# Antibody substitutions against an Activator of Hsp90 ATPase homologue

The target was an Activator of Hsp90 ATPase homologue 1/2-like C-terminal domain-containing protein.

Target sequence: MINLVSIEEISEIDASAETVFNILNDNLNYPKWSLGAEEIKQIGEGKWLTKSRIGETTVTRKEAVPNERLIFTNEGSPFSEVGEFITPKGDGVEVMVRGTLKDDSMLEKVRKPTQEFLKSLKTYAEFLESGGNPDDYNKNELITIQ

Starting antibody Fv, numbered sequentially along each chain: VH: DVQLQESGPSLVKPSQTLSLTCSVTGDYAFSFNASWIRKFPGNRLEYMGYVEGDRDIYYNPSLKSRISITRDTSKNQYYLDLNSVTTEDTATYYCANYHANYWGQGTLVTVSA VL: DIVLTQSPATLSVTPGNSVSLSCRASQSVDNDLHWYQQKSHESPRLLIKYINIQDSGIPSRFSGSGSGTDFTLSINSVETEDFGMYFCQQREGGVRTFGGGTKLEIK

In silico complex, binder last:
């Protein structure tokens, strides 16, 4: 039996599940808020071609459960599958990202990009929840990387 | 940028195994995958197979009994083995990434007695 | 499995004119239809991916269109550097296959 290696990263976000879900389910808008996303084009229903610092990836949405989770499969990526899970926590949510790897040696290489994804999501979601205007959002000025 | 380069013998005898190496250098962000494609005399292209990591492997069914694509992550290299070659396997062999937007320069392999 | 038929086999054109190259699939290939260029003594170069998306660095004079089984690569105002072989490729159905190619040559 071969166990698949996965990375899991978590962020607490002071925003509603709906706010977070709507951001995550709007794939064409990812370049607006995600530091890692450069370009995204839709190539079919639930299917996108993405360009990022980690490469060019074909992404297929396999599941979308409103306000709870999204599951994507990937071609040309170190990940075979990425899950995004939203659970209530206090007045906001906890978001967990699980990436299942095609290549165990990539584990440490994908950790920082995955953390940056969550930081990008947190910054944008909290900006919107506080009443921020999306047209004023600049990801390169507003996201603090530690 | 990613650079790929094929290496190996230019002449192989019938019934032997053709073994080629693809060396990947440059930006390694995409070095976890590779494809092999060959071009026959007469300008016909054939997709031979790909690997993505250790677990996502595809071989062209016309070659499945003869082909093996493997890798050595410590050397950033991918290997093509094609068993039991005939003169019909004479071609220029290319390695490329999964989406085939980066290609090696190709290496001509002649199968001849 | 899926056969890609390219026509014409050879296309002669005067630089500056526009051309269209045809690729017909024996069955639907969804959106997994791609175009490559190969000039003499060079490796293949990806031009168009997923029917109509230019690869990075590809001149805007190259465009793709089509759906289902019929696909077209268009070259607006052919330049002398464009002469060579053009191949379509599909990735649907488990076997990645190439068409037989169209040779674009100077008239």
């Amino acid at each position: 039996m071969i166990n698949l290696v996965s990375i899991e990263e978590i962020s607490e976000i002071d925003a509603s599940a709906e706010t977070v879900f709507n951001i995550l389910n709007d794939n064409l808008n990812y370049p607006k808020w995600s530091l890692g996303a450069e370009e995204i084009k839709q190539i079919g229903e639930g299917k996108w071609l993405t360009k990022s610092r980690i490469g060019e990836t074909t992404v297929t949405r396999k599941e979308a459960v409103p306000n709870e989770r999204l599951i994507f499969t990937n071609e040309g990526s170190p990940f075979s599958e990425v899950g995004e899970f939203i659970t209530p926590k206090g007045d906001g949510v906890e978001v967990m990202v699980r990436g299942t790897l095609k290549d165990d040696s990539m584990l440490e290489k994908v950790r920082k990009p995955t953390q940056e994804f969550l930081k990008s999501l947190k910054t944008y979601a909290e900006f919107l929840e506080s009443g921020g205007n999306p047209d004023d959002y600049n990801k390169n000025e507003l996201i603090t990387i530690q | 940028d990613v650079q790929l380069q094929e290496s190996g013998p230019s002449l192989v005898k019938p019934s032997q195994t053709l073994s080629l190496t693809c060396s990947v250098t440059g930006d390694y962000a995409f070095s976890f995958n590779a494809s092999w494609i060959r071009k026959f005399p007469g300008n016909r292209l054939e997709y031979m197979g790909y690997v993505e990591g250790d677990r996502d492997i595809y071989y062209n069914p016309s070659l499945k009994s003869r082909i093996s694509i493997t890798r050595d992550t410590s050397k950033n290299q991918y290997y093509l083995d094609l068993n039991s070659v005939t003169t019909e396997d004479t071609a220029t062999y290319y390695c490329a990434n999964y989406h085939a937007n980066y290609w090696g320069q190709g290496t001509l392999v002649t199968v001849s007695a | 499995d899926i056969v890609l038929t390219q026509s014409p086999a050879t296309l002669s054109v005067t630089p500056g004119n526009s051309v269209s190259l045809s690729c017909r699939a024996s069955q639907s290939v969804d959106n997994d239809l791609h175009w490559y260029q190969q000039k003499s003594h060079e490796s293949p170069r990806l031009l168009i991916k997923y029917i109509n998306i230019q690869d990075s660095g590809i001149p805007s004079r190259f465009s793709g269109s089509g759906s289902g089984t019929d696909f077209t690569l268009s070259i607006n105002s052919v330049e002398t550097e464009d002469f060579g072989m053009y191949f379509c490729q599909q990735r649907e159905g488990g076997v990645r296959t190439f068409g037989g190619g169209t040779k674009l040559e100077i008239k």

All structures and outcomes here were computed, and no affinity was measured.

## Heavy-chain Asn33Arg and Arg55Asn

Asn33, in CDR-H1, grazed target Gly76. Arg55, in CDR-H2, packed against target Leu4, hydrogen-bonded to the Lys102 backbone and formed a salt bridge with Asp104. Predicted affinity rose, and this candidate became the incumbent.

Arg33 packed on target Gly76 and Ser77 and paired with Asp103, while Asn55 only brushed Met1 and Ile2. The new salt bridge may have outweighed the lost one, although the paired substitutions could not be credited separately.

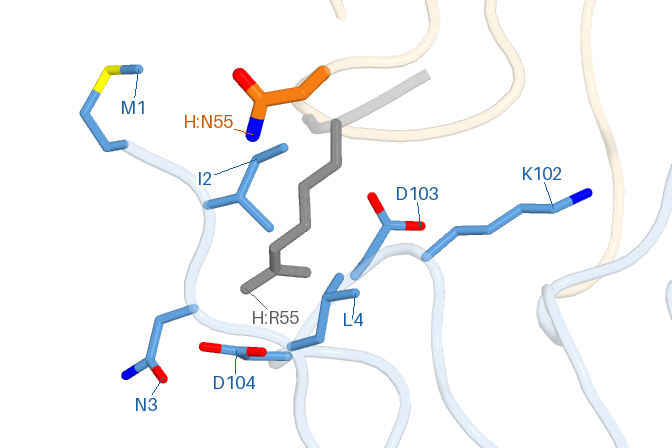
Heavy-chain Arg55Asn near target Met1, Ile2, Leu4, Lys102 and Asp104, with the old side chain gray, the new one orange and target residues blue. In every panel, a dashed line is a polar contact in that particular model; the description keeps to bonds found in a majority of the models.

## Heavy-chain Arg33Ile

Arg33 lay along target Gly76 and Ser77, its charge meeting Asp103. The variant was predicted to lose much of the incumbent's affinity.

Isoleucine kept only the Gly76 contact. Short, branched and uncharged, it could not form the salt bridge, suggesting that reach and positive charge mattered here.

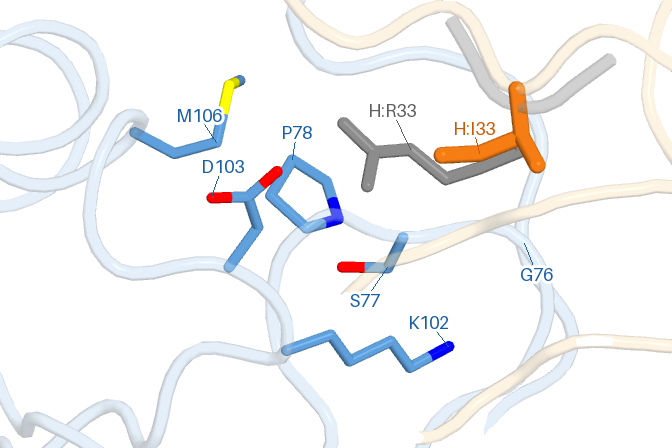
Heavy-chain Arg33Ile beside target Gly76, Ser77 and Asp103.

## Heavy-chain Phe30Met and Ser31Asp

In CDR-H1, Phe30 rested on target Pro78, Met106 and Lys109. Ser31 touched Ile54 and Pro78 of the target and hydrogen-bonded to the Ile54 backbone. The modelled interaction was greatly weakened.

Met30 retained only target Lys109, Asp31 only its packing on Ile54, and heavy-chain Arg33 lost its salt bridge. Removing the ring or putting a charge against a nonpolar surface could each have contributed.

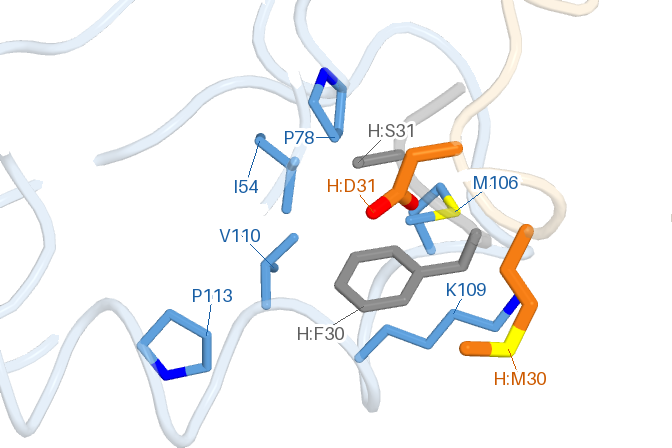
Heavy-chain Phe30Met and Ser31Asp near target Ile54, Pro78, Met106 and Lys109.

## Heavy-chain Asn55Gly

Asn55 made only glancing contact with target Met1 and Ile2. Predicted binding showed a large loss relative to the incumbent.

The candidate could not be placed reliably on the target. Such slight contacts did not explain this, though glycine may have made CDR-H2 too flexible.

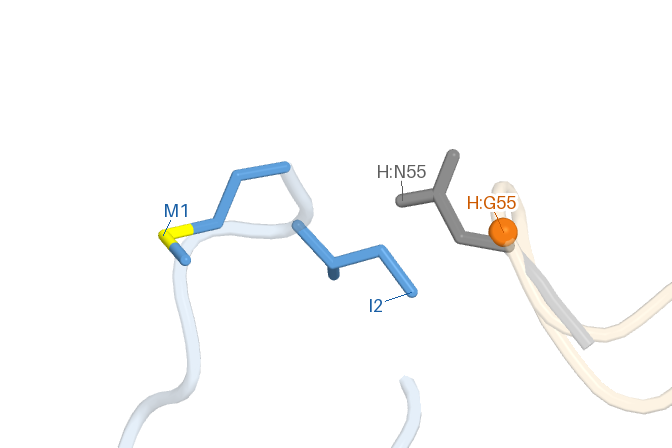
Heavy-chain Asn55Gly beside target Met1 and Ile2.

## Heavy-chain Gly53Trp

Gly53, in CDR-H2, sat at the edge of contact with target Lys102 and Asp103. Computed affinity dropped sharply.

No dependable bound arrangement emerged. The indole may have crowded the target loop, or the antibody loop may have needed backbone angles that only glycine adopts easily.

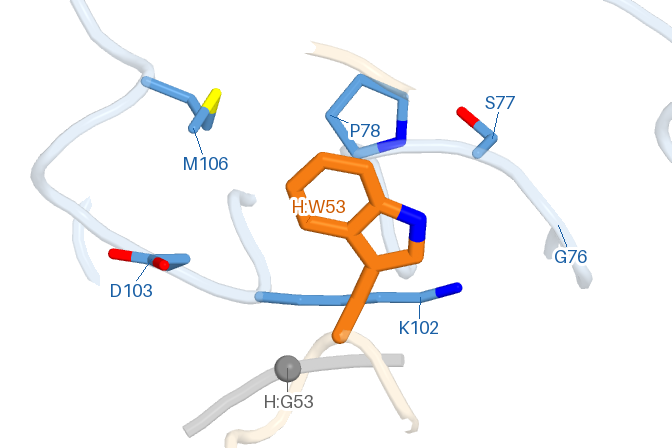
Heavy-chain Gly53Trp near target Pro78, Lys102 and Asp103.

## Heavy-chain Arg33Asn and Tyr102Gln

Arg33 held the salt bridge to target Asp103, whereas Tyr102, in CDR-H3, scarcely reached target Lys51. This variant was expected to bind less tightly than the incumbent.

Asn33 merely skimmed target Gly76, and Gln102 found no steady partner. As with isoleucine at position 33, the missing salt bridge was a likely cause, though the effect of Gln102 was not isolated.

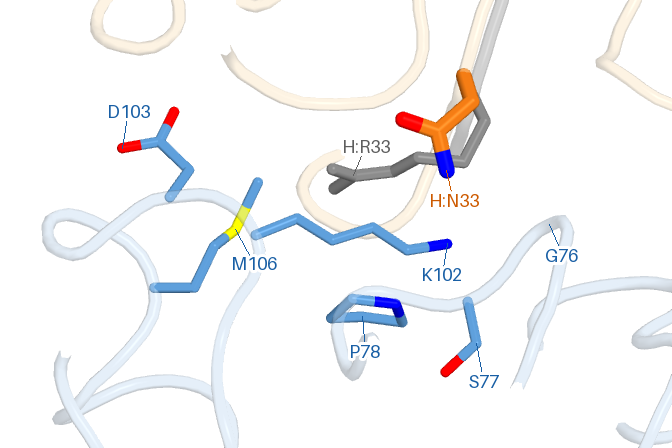
Heavy-chain Arg33Asn beside target Gly76, Ser77 and Asp103.

## Heavy-chain Phe30Ile

The Phe30 ring spanned target Pro78, Met106 and Lys109. With isoleucine alone in its place, the predicted interaction became much weaker.

Ile30, like methionine earlier, touched only target Lys109. Hydrophobicity was apparently insufficient without a broad ring to cover the proline and methionine.

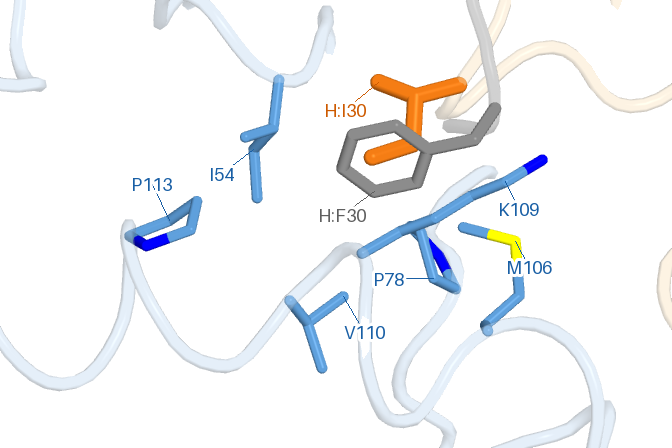
Heavy-chain Phe30Ile among target Pro78, Met106 and Lys109.

## Heavy-chain Asn101Tyr

Asn101, in CDR-H3, hydrogen-bonded to target Glu56. The computed result was a gain in binding, and the candidate replaced the incumbent.

Tyr101 packed against target Leu49 and Glu56. Its own hydrogen bond was gone, as were those from heavy-chain His99 to the target Glu56 backbone and from light-chain Ser56 to target Lys51. Covering the leucine and the glutamate's aliphatic stem probably repaid these losses, since exposed hydrogen bonds compete with water.

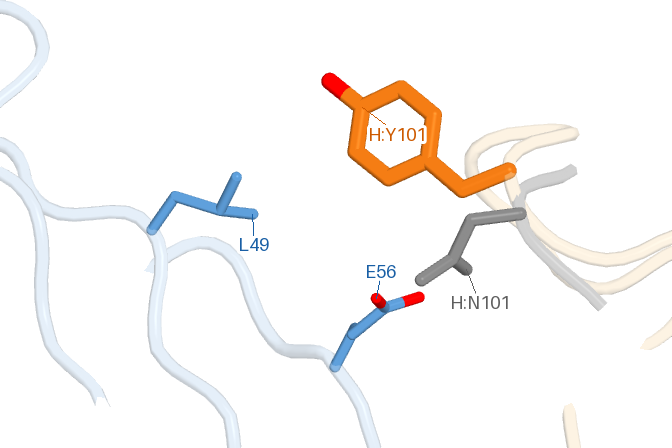
Heavy-chain Asn101Tyr against target Leu49 and Glu56.

## Heavy-chain His99Met and light-chain Tyr50Glu

His99, in CDR-H3, packed on target Leu49, Glu56 and Thr57 and hydrogen-bonded to Thr58. Light-chain Tyr50, in CDR-L2, leaned on target Ile43. Predicted affinity fell steeply.

The model yielded no trustworthy complex. Methionine lacked histidine's hydrogen-bonding ring, and glutamate brought charge toward a hydrophobic residue, so either might have been responsible.

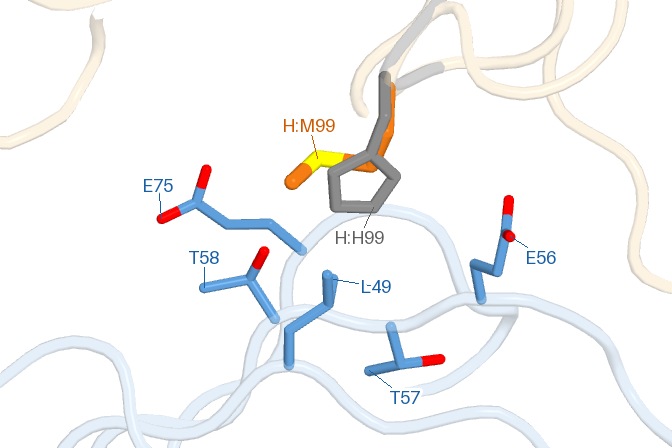
Heavy-chain His99Met near target Leu49, Glu56, Thr57 and Thr58, with the variant laid onto the earlier design's pose.

## Heavy-chain Ser31Gly and Gly53Thr

Ser31 hydrogen-bonded to the target Ile54 backbone and packed on Ile54 and Pro78, while Gly53 lay just within reach of target Lys102 and Asp103. The variant was predicted to bind far more weakly.

Gly31 lost the hydrogen bond and made only faint contacts. Thr53 packed on target Lys102, but neighboring heavy-chain Asp54 lost its contacts with target Asp103. The missing hydroxyl at 31 and a disturbed CDR-H2 were both plausible causes.

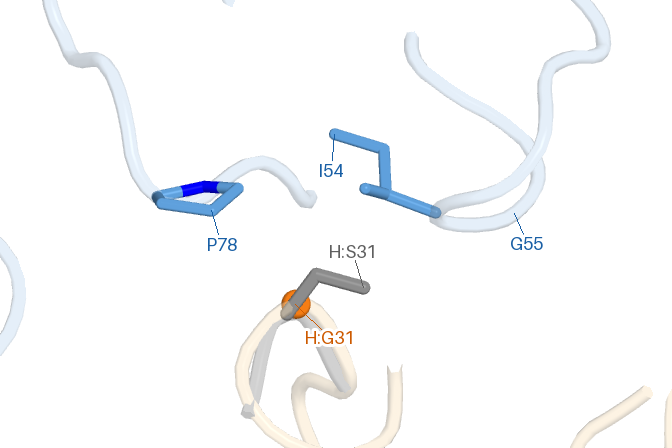
Heavy-chain Ser31Gly beside target Ile54, Gly55 and Pro78.

## Heavy-chain Asn97His

Asn97, in CDR-H3, hydrogen-bonded to target Glu56. The modelled interaction was weakened.

His97 bonded to that glutamate's backbone instead. Heavy-chain Tyr98 and His99 lost their hydrogen bonds to target Glu75 and Thr58, respectively, suggesting that the larger side chain had shifted the loop.

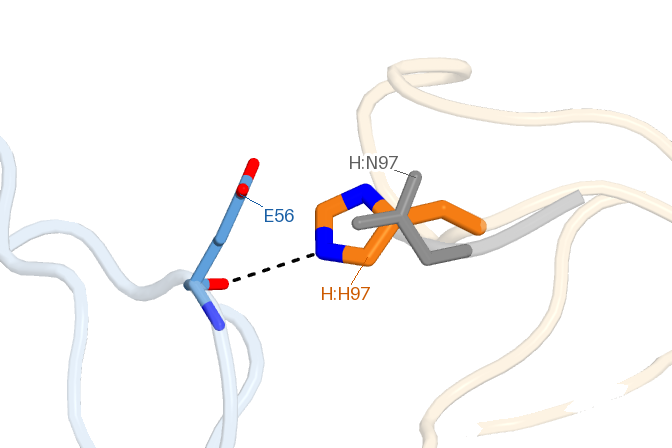
Heavy-chain Asn97His beside target Glu56.

## Heavy-chain Tyr98Arg

Tyr98, in CDR-H3, packed on target Glu75 and Gly76 and hydrogen-bonded to Glu75. Computed binding fell far short of the incumbent's.

No convincing pose was found. Although arginine offered a charge complementary to the glutamate, the site probably depended on a rigid ring with a well-placed hydroxyl.

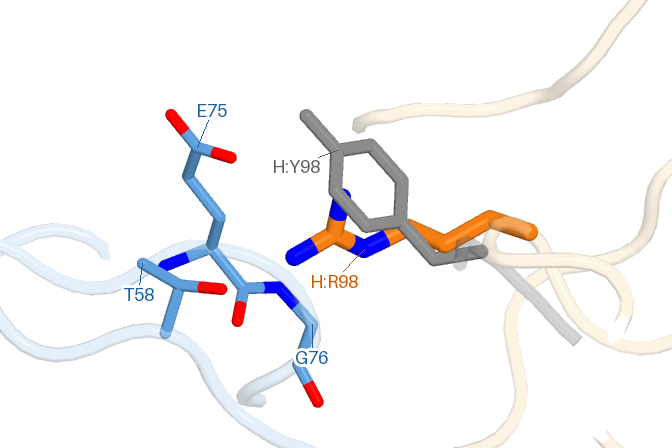
Heavy-chain Tyr98Arg near target Thr58, Glu75 and Gly76.

## Heavy-chain Tyr28Asp and His99Glu

Tyr28, in CDR-H1, rested on target Arg53 and Ile54, and His99 on the stretch from target Glu56 to Thr58 and on Leu49. Expected affinity went down markedly.

The binding geometry was left uncertain. Both substitutions traded rings for acids, and Glu99 may have been repelled by target Glu56, but their effects could not be separated.

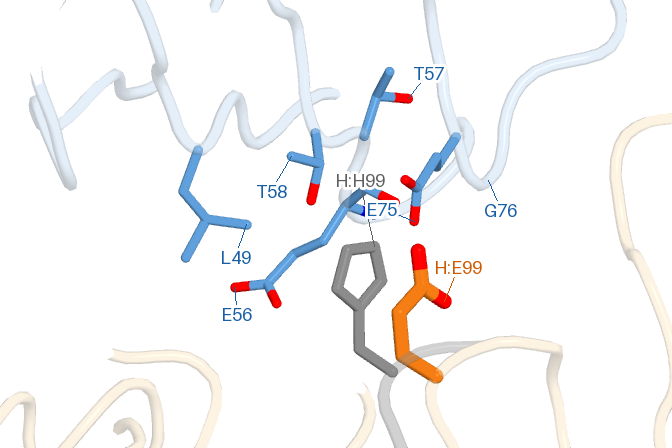
Heavy-chain His99Glu near target Leu49, Glu56, Thr58 and Glu75.

## Heavy-chain Tyr28His and Tyr101Trp

Tyr28 covered target Arg53 and Ile54, and Tyr101 covered target Leu49 and Glu56. A large loss of affinity was predicted for the variant.

His28 kept target Arg53 but not Ile54, while Trp101 retained both partners. Heavy-chain Arg33 also stopped packing on target Gly76 and Pro78. A looser CDR-H1 may have been the cost, though either substitution could have caused it.

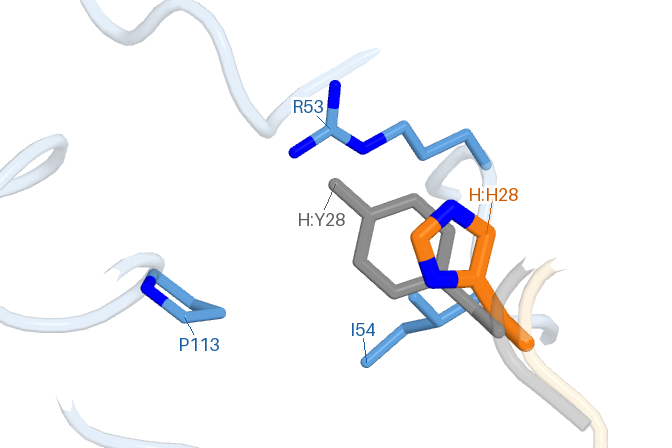
Heavy-chain Tyr28His beside target Arg53 and Ile54.

## Heavy-chain Phe30Asn and Gly53Arg

Phe30 packed on target Pro78, Met106 and Lys109, and Gly53 hardly met target Lys102 and Asp103. The predicted interaction was severely weakened.

The candidate had no reliable pose. Losing the ring at 30 and adding bulk at 53 had each been unfavorable alone, so both may have contributed.

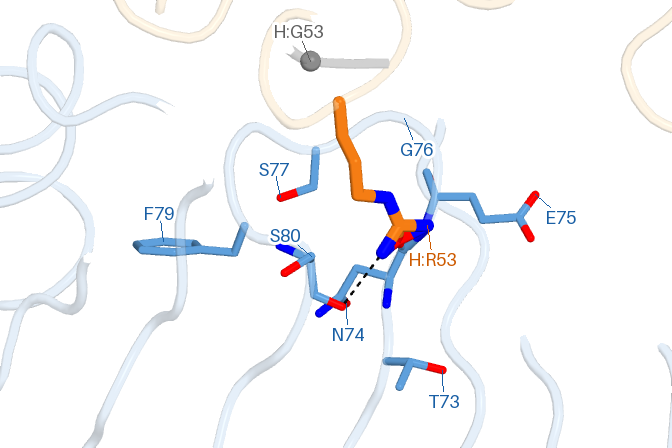
Heavy-chain Gly53Arg near target Glu75, Gly76 and Ser77.

## The resulting design

The best design carried heavy-chain Asn33Arg, Arg55Asn and Asn101Tyr, with the light chain unchanged. Its predicted binding was far better than the starting antibody's, and its interface was modelled with moderate confidence.

Final sequence: VH: DVQLQESGPSLVKPSQTLSLTCSVTGDYAFSFRASWIRKFPGNRLEYMGYVEGDNDIYYNPSLKSRISITRDTSKNQYYLDLNSVTTEDTATYYCANYHAYYWGQGTLVTVSA VL: DIVLTQSPATLSVTPGNSVSLSCRASQSVDNDLHWYQQKSHESPRLLIKYINIQDSGIPSRFSGSGSGTDFTLSINSVETEDFGMYFCQQREGGVRTFGGGTKLEIK

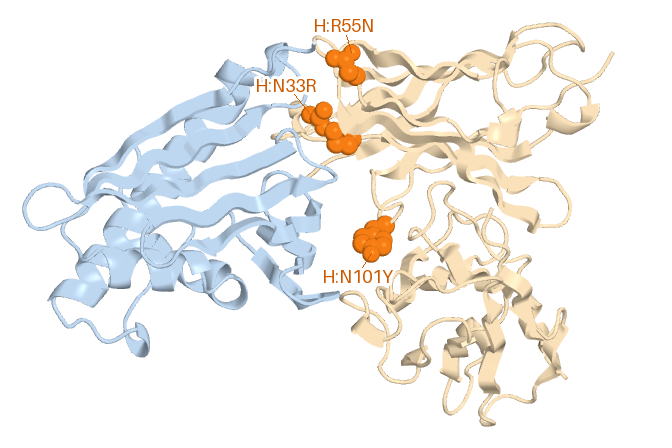
The whole final complex, with the target pale blue, the antibody pale orange and side chains that differ from the start shown as orange spheres.

## What the predictions favored

The predictions favored heavy-chain rings on the target's exposed surfaces: Phe30 over target Pro78 and Met106, Tyr98 against target Glu75 and Gly76, and Tyr101 over target Leu49. They also favored a long cation at heavy-chain 33 to reach target Asp103, a compact Asn97 beside target Glu56, and glycine at heavy-chain 53.

Heavy-chain Tyr28, Ser31 and His99 and light-chain Tyr50 appeared worth keeping, although they were changed only in pairs. The heavy-chain salt bridges from Glu52 to target Lys102 and from Arg71 to target Asp103 persisted but were never tested.

Heavy-chain changes to avoid, on these predictions, were nonaromatic residues at 30, short neutral ones at 33, added bulk at 53 or 97, glycine at 55, and arginine in place of the ring at 98.